Engineer: The target is a Mor transcription activator domain-containing protein from Prevotellaceae, or possibly one domain of it. The site is a mostly helical surface with adjoining loops, and the binder is a nanobody.

Target sequence: MTIAEFLEKYEAVVKFMDDNHILTHDVKFVPLFNKAKEMIARGEKVAYVTSVLSDEYKITDRTVYALIKRLGTDLK

Starting nanobody: QVQLQESGGGLVQAGGSLRLSCAASGNTSSIFRVGWYRQAPGKEREFVAGILVDAGIYADSVKGRFTISRDNAKNTVYLQMNSLKPEDTAVYYCAAELEYSEPSYWGQGTQVTVSS

This is the structural model for those sequences.
Amino acid sequence: MTIAEFLEKYEAVVKFMDDNHILTHDVKFVPLFNKAKEMIARGEKVAYVTSVLSDEYKITDRTVYALIKRLGTDLK
Amino acid sequence: QVQLQESGGGLVQAGGSLRLSCAASGNTSSIFRVGWYRQAPGKEREFVAGILVDAGIYADSVKGRFTISRDNAKNTVYLQMNSLKPEDTAVYYCAAELEYSEPSYWGQGTQVTVSS
Repeated sequence: MTIAEFLEKYEAVVKFMDDNHILTHDVKFVPLFNKAKEMIARGEKVAYVTSVLSDEYKITDRTVYALIKRLGTDLK
Repeated sequence: QVQLQESGGGLVQAGGSLRLSCAASGNTSSIFRVGWYRQAPGKEREFVAGILVDAGIYADSVKGRFTISRDNAKNTVYLQMNSLKPEDTAVYYCAAELEYSEPSYWGQGTQVTVSS
């Protein structure tokens, strides 16, 4: 299957992702978002959660906050 | 400075429902997250529910019974508490957490009492 064939077959999904500004590269950070939710459900403070995830994924605190903001937003 | 005011507490029979409100005022644009906590007499404060952007997060003890929601136009977060049990009896607090280790802000609390 070529890239063109994939995009044609899944055109509706691809357009939906584009319309909602879904970044395909964020897929590798879905576990980060799920771990944030798990830690918060245990009562951890958000500042601690973000510092742990920053260290684990080797990204800045600012990037962790940005990922949480994007991944936590409901679809329209 | 952020001010939080809880409301909606009271006395209810087991199996009943209450809706708590947490109204935020002041510099509300600085708030990253709002959460609900509770403290029963002689116990430590525990997390109940929080909203992370649009995602509701729940402690295991309240999953399926409590629902958190937000009205951005009113700067208010709601906790709908259904199927209440005597062990849910506590003072319920809302807390606002800011980014980057900024101080958290707490409401004064609202009493919830569930009679058997």

Analyst: The complexes we discuss are computed models, so structures and binding outcomes alike are predictions, not measurements. Numbering runs sequentially along each chain, with no antibody scheme. Each trial is built on and compared with the parent, the best design so far.

Engineer: We begin with L52F in the binder's CDR2 loop. Leu52 rests against the target's Phe33, Ile40 and Ile68. Would you expect this mutation to loosen the binder's hold?

Analyst: Yes, the predicted hold loosens greatly, and the parent stays. The variant has no reliable placement, so its contacts are unknown. A rigid aromatic ring may not fit the hydrophobic space that leucine occupies.

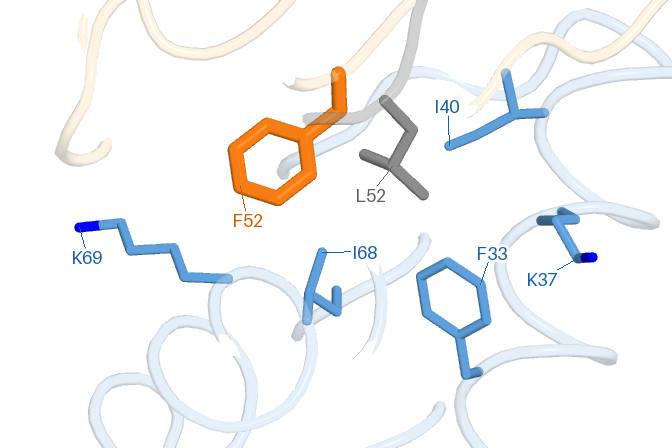
L52F overlaid on the parent's pose, with the old side chain gray, the new one orange, and target Phe33, Ile40 and Ile68 blue. Only one of the repeated predictions is pictured each time, with dashes for its possible hydrogen bonds; the description keeps to bonds found in a majority of the models.

Engineer: In CDR1, Arg33 lies against target Ile40. Can R33S be regarded as beneficial for engaging the target?

Analyst: Yes, it is predicted to be beneficial, and this variant becomes the parent. Ser33 only grazes target Val46, so new contacts hardly explain the gain. Removing a positive charge from beside a hydrophobic patch may be what helps.

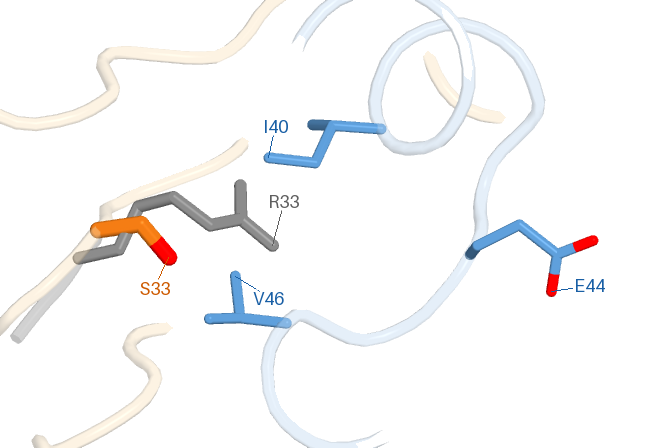
R33S with target Ile40, Glu44 and Val46.

Engineer: Tyr100 in CDR3 touches target Arg62 and Tyr65, and its backbone hydrogen-bonds to Tyr65. Does Y100G gain or lose affinity?

Analyst: Neither; predicted affinity is about the same, and the parent keeps tyrosine. Gly100 gives up the packing but retains the backbone bond, which needs no side chain. The ring apparently adds little overall.

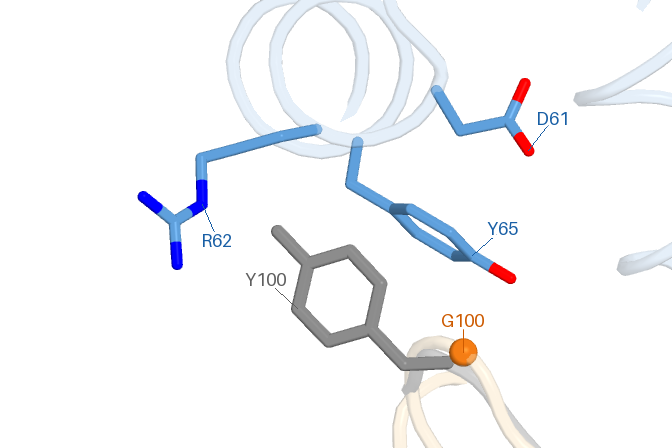
Y100G with target Asp61, Arg62 and Tyr65.

Engineer: Asp54 in CDR2 shares a backbone hydrogen bond with target Gly72. It also touches target Thr73 and Asp74, bonding to the latter's backbone despite their like charges. Is D54N predicted to be the better binder?

Analyst: No, it is predicted worse and is dropped. Asn54 keeps the Gly72 bond and still touches Asp74, but loses the Thr73 contact and the bond to Asp74's backbone. Those interactions seem to outweigh any relief from charge repulsion.

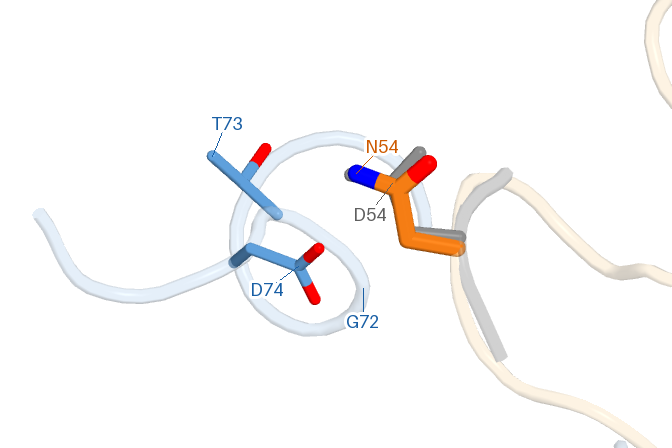
D54N with target Gly72, Thr73 and Asp74.

Engineer: Binder Ser33 grazes target Val46, and Pro103 in CDR3 brushes target Lys45. Would you expect S33N+P103R to loosen the hold?

Analyst: No, the modelled hold is essentially unchanged, so the parent stays. Asn33 sits against Val46, Arg103 finds no lasting partner, and binder Glu102 picks up target Ala47. The added contacts bring no evident net benefit.

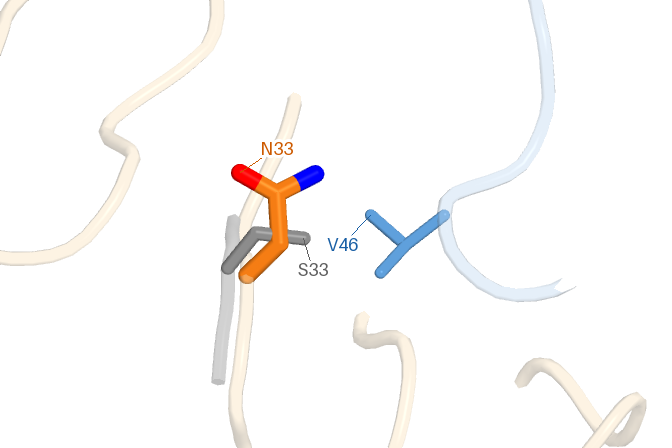
S33N with target Val46.

Engineer: S33G+Y100F+P103L replaces those same lightly touching residues, along with the tyrosine lying on target Arg62 and Tyr65. Is that beneficial?

Analyst: No, it is predicted to be inconsequential and is not kept. Phe100 preserves the packing and backbone bond, suggesting the hydroxyl is dispensable. Gly33 and Leu103 make no persistent contact, while binder Val53 shifts from target Ile68 to Lys69.

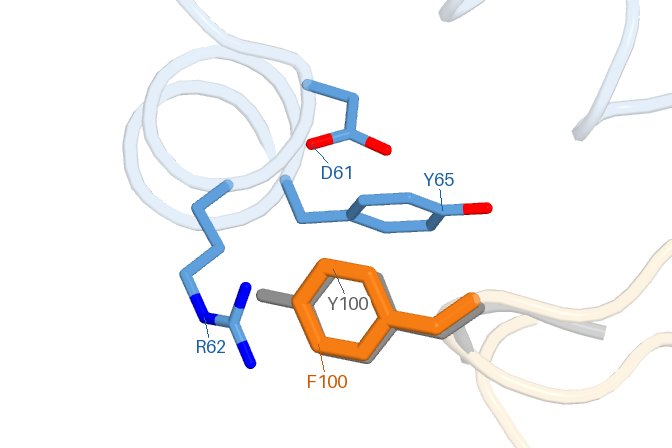
Y100F with target Asp61, Arg62 and Tyr65.

Engineer: Val53 in CDR2 meets target Ile68 and Gly72, while Ser101 in CDR3 skims target Ala47 and Tyr65. Explain whether V53L+S101R gains or loses affinity.

Analyst: It loses a great deal of predicted affinity, and the parent stands. Leu53 touches target Ile68, Lys69 and Gly72, and Arg101 has no stable contact, which leaves the size of the loss unexplained. Leucine might crowd the helix, or arginine's charge might be unwelcome at a site bearing several lysines.

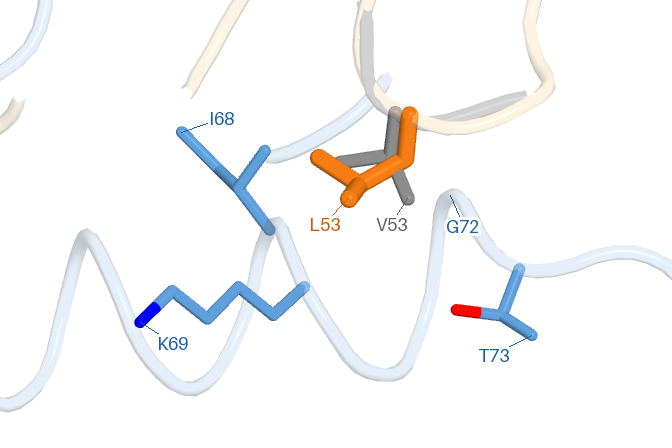
V53L with target Ile68, Lys69 and Gly72.

Engineer: V53R+D54K+I57M lies entirely in CDR2. Val53 and Asp54 cover target Ile68 and the stretch from Gly72 to Asp74, and Ile57 rests on target Lys37, Ile40 and Ala41. Is this variant predicted to bind better?

Analyst: No, it is predicted far worse and is discarded. Arg53 trades Ile68 for target Lys69, bringing like charges together. Lys54 keeps the Gly72 bond but loses Thr73 and the bond to Asp74, and Met57 loses Ala41. Any of these could contribute.

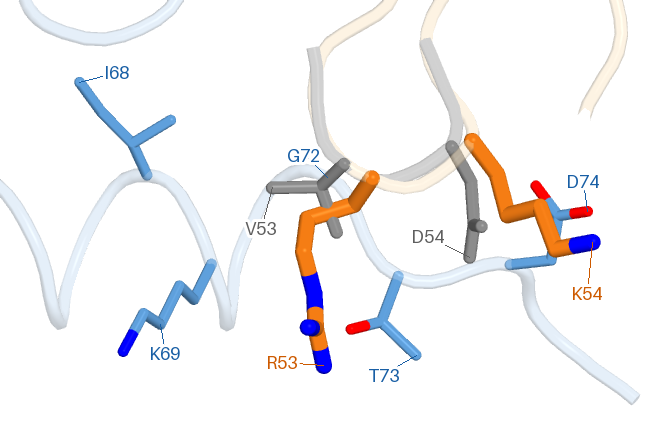
V53R+D54K with target Ile68, Lys69, Gly72, Thr73 and Asp74.

Engineer: I57T alone changes the isoleucine spanning target Lys37, Ile40 and Ala41. Would you expect a looser hold?

Analyst: Yes, the predicted hold is much looser, so isoleucine stays. Thr57 reaches only Lys37. Threonine is branched like isoleucine but shorter and polar, so it probably cannot cover the hydrophobic surface of Ile40 and Ala41.

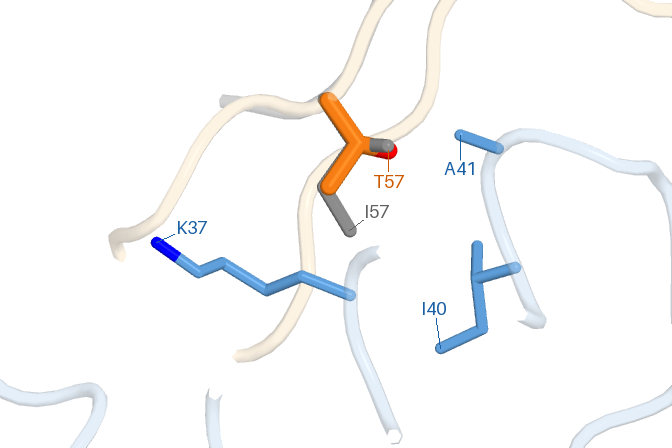
I57T with target Lys37, Ile40 and Ala41.

Engineer: Phe32 in CDR1 nestles among target Val46, Tyr65, Ile68 and Lys69. Glu99 in CDR3 touches that Tyr65 and forms a salt bridge with Lys69. Can F32S+E99R be considered beneficial?

Analyst: No, it is predicted to be severely detrimental and is dropped. No dependable bound arrangement emerges. Serine would leave the ring's space empty, and arginine would turn attraction to Lys69 into repulsion, but this trial cannot separate those effects.

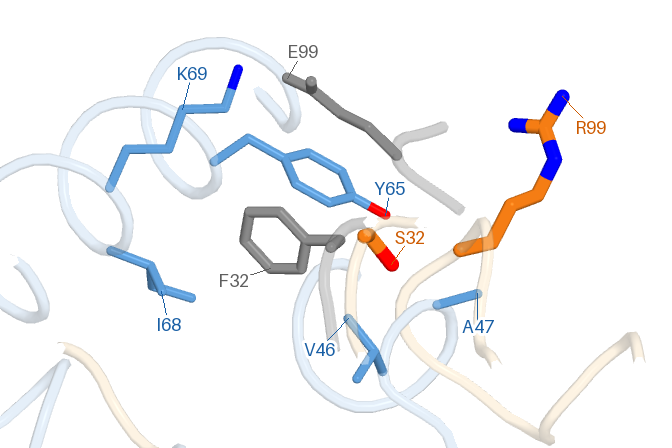
F32S+E99R overlaid on the parent's pose, with target Val46, Tyr65, Ile68 and Lys69.

Engineer: Tyr58 in CDR2 brushes target Ala41. In CDR3, Tyr100 lies on target Arg62 and Tyr65, and Ser101 skims target Ala47 and Tyr65. Does Y58F+Y100T+S101L gain or lose affinity?

Analyst: It loses predicted affinity, so the parent remains. Phe58, Thr100 and Leu101 only graze Ala41, Tyr65 and Ala47 respectively, and the backbone bond to Tyr65 is gone. Since glycine is tolerated at position 100, losing the ring is an unlikely explanation by itself. The new side chains may alter how the loop sits.

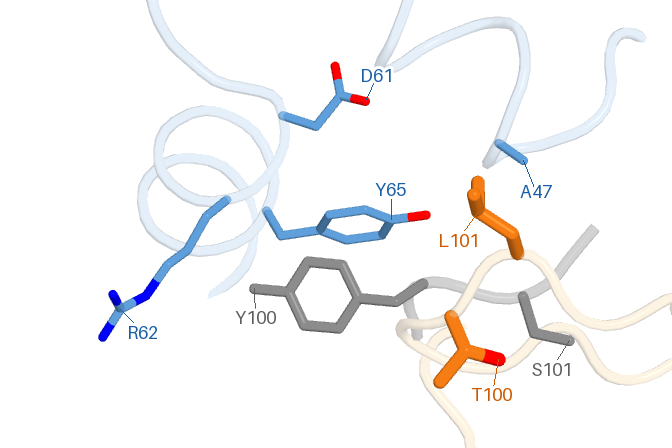
Y100T+S101L with target Ala47, Arg62 and Tyr65.

Engineer: F32R changes only the ring seated among target Val46, Tyr65, Ile68 and Lys69. Is that predicted to make a better binder?

Analyst: No, it is predicted far worse, and Phe32 stays. The model cannot place this variant with confidence. A positive charge probably suits neither the largely hydrophobic pocket nor the neighboring Lys69.

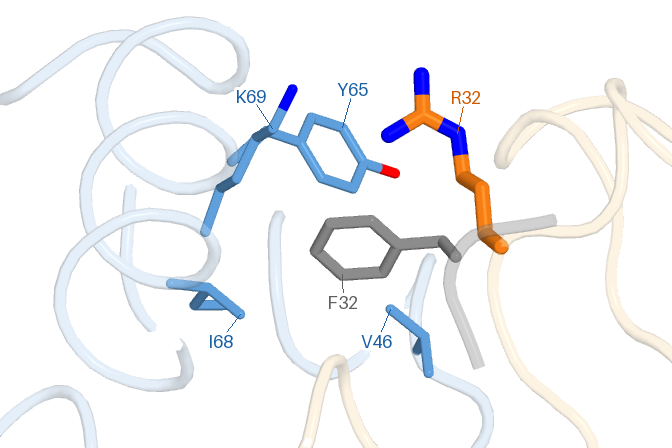
F32R with target Val46, Tyr65, Ile68 and Lys69.

Engineer: F32Y+E102K alters that same ring and CDR3's Glu102, whose backbone hydrogen-bonds to target Lys45. Would you expect the hold to loosen?

Analyst: No, the computed hold is about the same, and the parent is retained. Tyr32 stays against target Val46, Tyr65 and Ile68 and adds a bond to Tyr65's backbone. It leaves target Lys69, which binder Val53 now touches, and Lys102 has no regular partner. The pocket seems to accept another aromatic ring, though a gain and a loss could be cancelling.

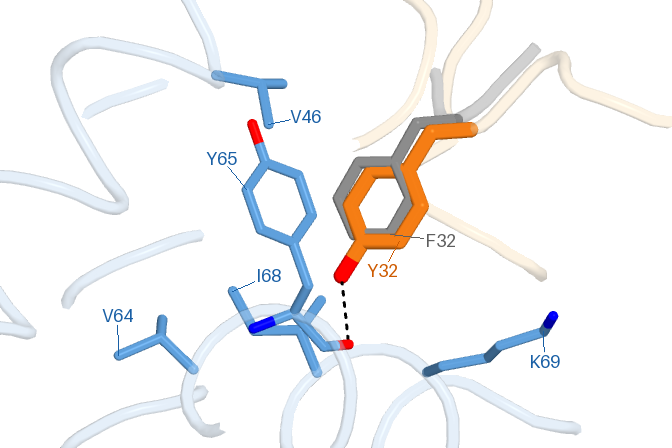
F32Y with target Val46, Tyr65, Ile68 and Lys69.

Engineer: Glu97 in CDR3 lies against target Lys45 and Val46 and bonds to Val46's backbone. Binder Glu99 touches target Tyr65 and pairs with Lys69. Is E97R+E99W beneficial for engagement?

Analyst: No, the prediction is strongly detrimental, and neither mutation is kept. Without a trustworthy pose, new contacts cannot be assigned. Replacing both acids near target lysines with bulky side chains, one of them positive, plausibly spoils both charge matching and fit.

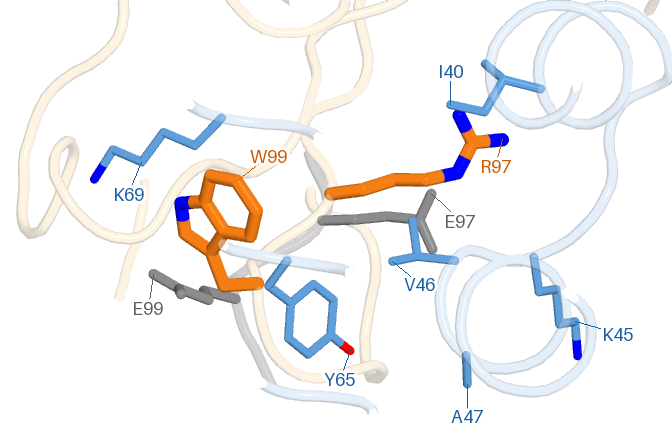
E97R+E99W with target Lys45, Val46, Tyr65 and Lys69.

Engineer: Consider D54E+G56L+Y100G. Binder Asp54 holds the target from Gly72 to Asp74, Gly56 in CDR2 has no consistent contact, and Tyr100 rests on target Arg62 and Tyr65. Does affinity rise or fall?

Analyst: Predicted affinity rises, and all three mutations join R33S in the parent. Glu54 keeps aspartate's interactions, Leu56 has no settled contact, and Gly100 only brushes Tyr65. Elsewhere, binder Val53 gains target Lys69, and binder Ala55 forms a backbone-to-backbone hydrogen bond with Gly72. CDR2 may be seated better, but no single mutation can take the credit.

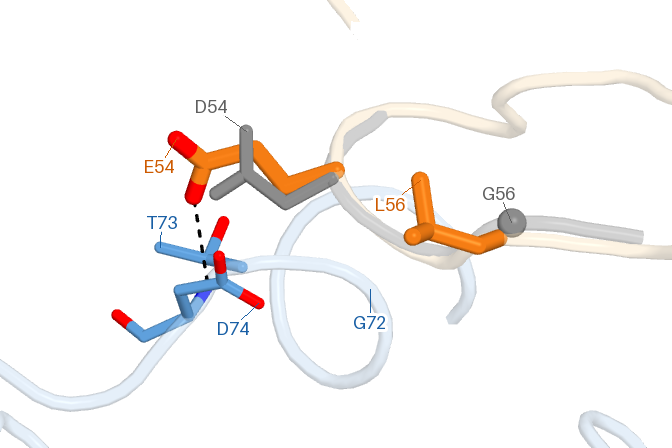
D54E+G56L with target Gly72, Thr73 and Asp74.

Engineer: E99Q neutralizes the glutamate that touches target Tyr65 and forms the salt bridge with Lys69. Is this variant predicted to be the better binder?

Analyst: No, it is predicted comparable, so Glu99 stays. Gln99 keeps the Tyr65 contact without the salt bridge. That ion pair apparently contributes little, as often happens when water competes for surface charges.

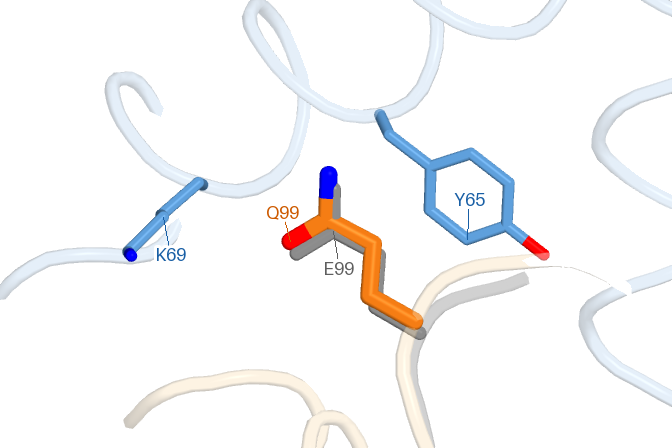
E99Q with target Tyr65 and Lys69.

Engineer: In CDR1, Ser33 grazes target Val46, and Val34 has no sustained contact. Would you expect S33Y+V34I to loosen the hold?

Analyst: No, it tightens the predicted hold, and both mutations are carried forward. Tyr33 covers target Ile40 and Val46, while Ile34 stays off the interface. Binder Glu97 gains a hydrogen bond to target Ala47's backbone, and binder Glu102's backbone bonds to target Lys45. Tyrosine plausibly fills the hydrophobic patch without the original arginine's charge, although Ile34 may help indirectly.

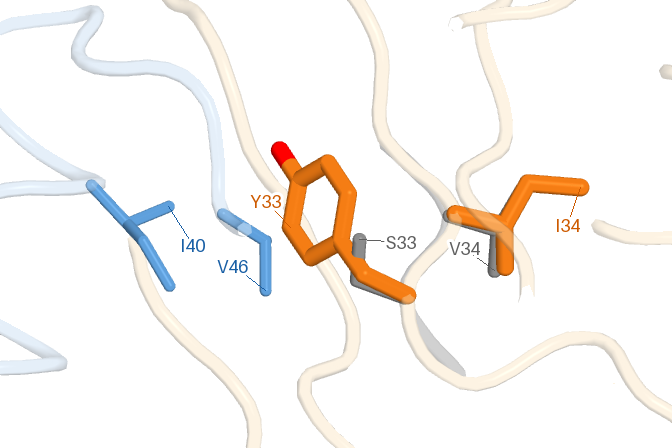
S33Y+V34I with target Ile40 and Val46.

Engineer: Which design is best overall?

Analyst: This latest one, which carries R33Y+V34I+D54E+G56L+Y100G relative to the start and is predicted to bind far better than that starting nanobody.

Final sequence: QVQLQESGGGLVQAGGSLRLSCAASGNTSSIFYIGWYRQAPGKEREFVAGILVEALIYADSVKGRFTISRDNAKNTVYLQMNSLKPEDTAVYYCAAELEGSEPSYWGQGTQVTVSS

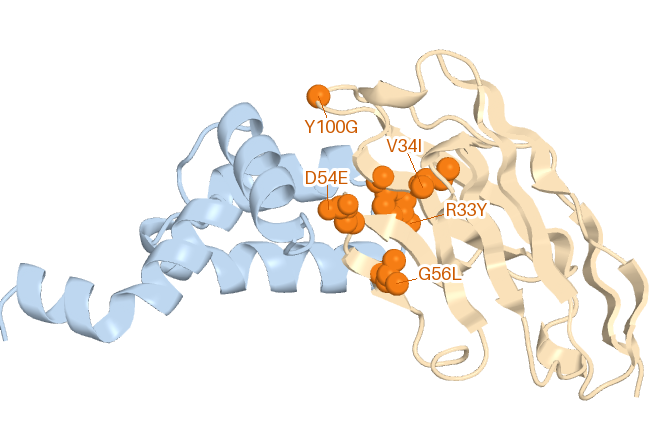
The whole final complex, with the target pale blue, the binder pale orange, and side chains that differ from the start as orange spheres.

Engineer: What does this target want from a binder?

Analyst: The predictions favor hydrophobic coverage of target Ile40, Ala41, Val46, Tyr65 and Ile68. On the binder, that means an aromatic ring at 32, leucine at 52, valine at 53 and isoleucine at 57, alongside framework Phe47, which is untested. Position 33 does better uncharged, and best as tyrosine paired with Ile34.

Around that core, they favor hydrogen bonds to the target's backbone: an acidic side chain at binder position 54 reaching target Asp74, CDR2's backbone meeting target Gly72, and binder Glu97 reaching target Val46 and Ala47. The binder's charge at 99 and ring at 100 appear dispensable.

They disfavor arginine at 32, phenylalanine at 52, asparagine at 54 and threonine at 57. Combinations that put positive charge at 53, 54, 97, 99 or 101 also fare far worse in the predictions, though none of those charges is tested alone.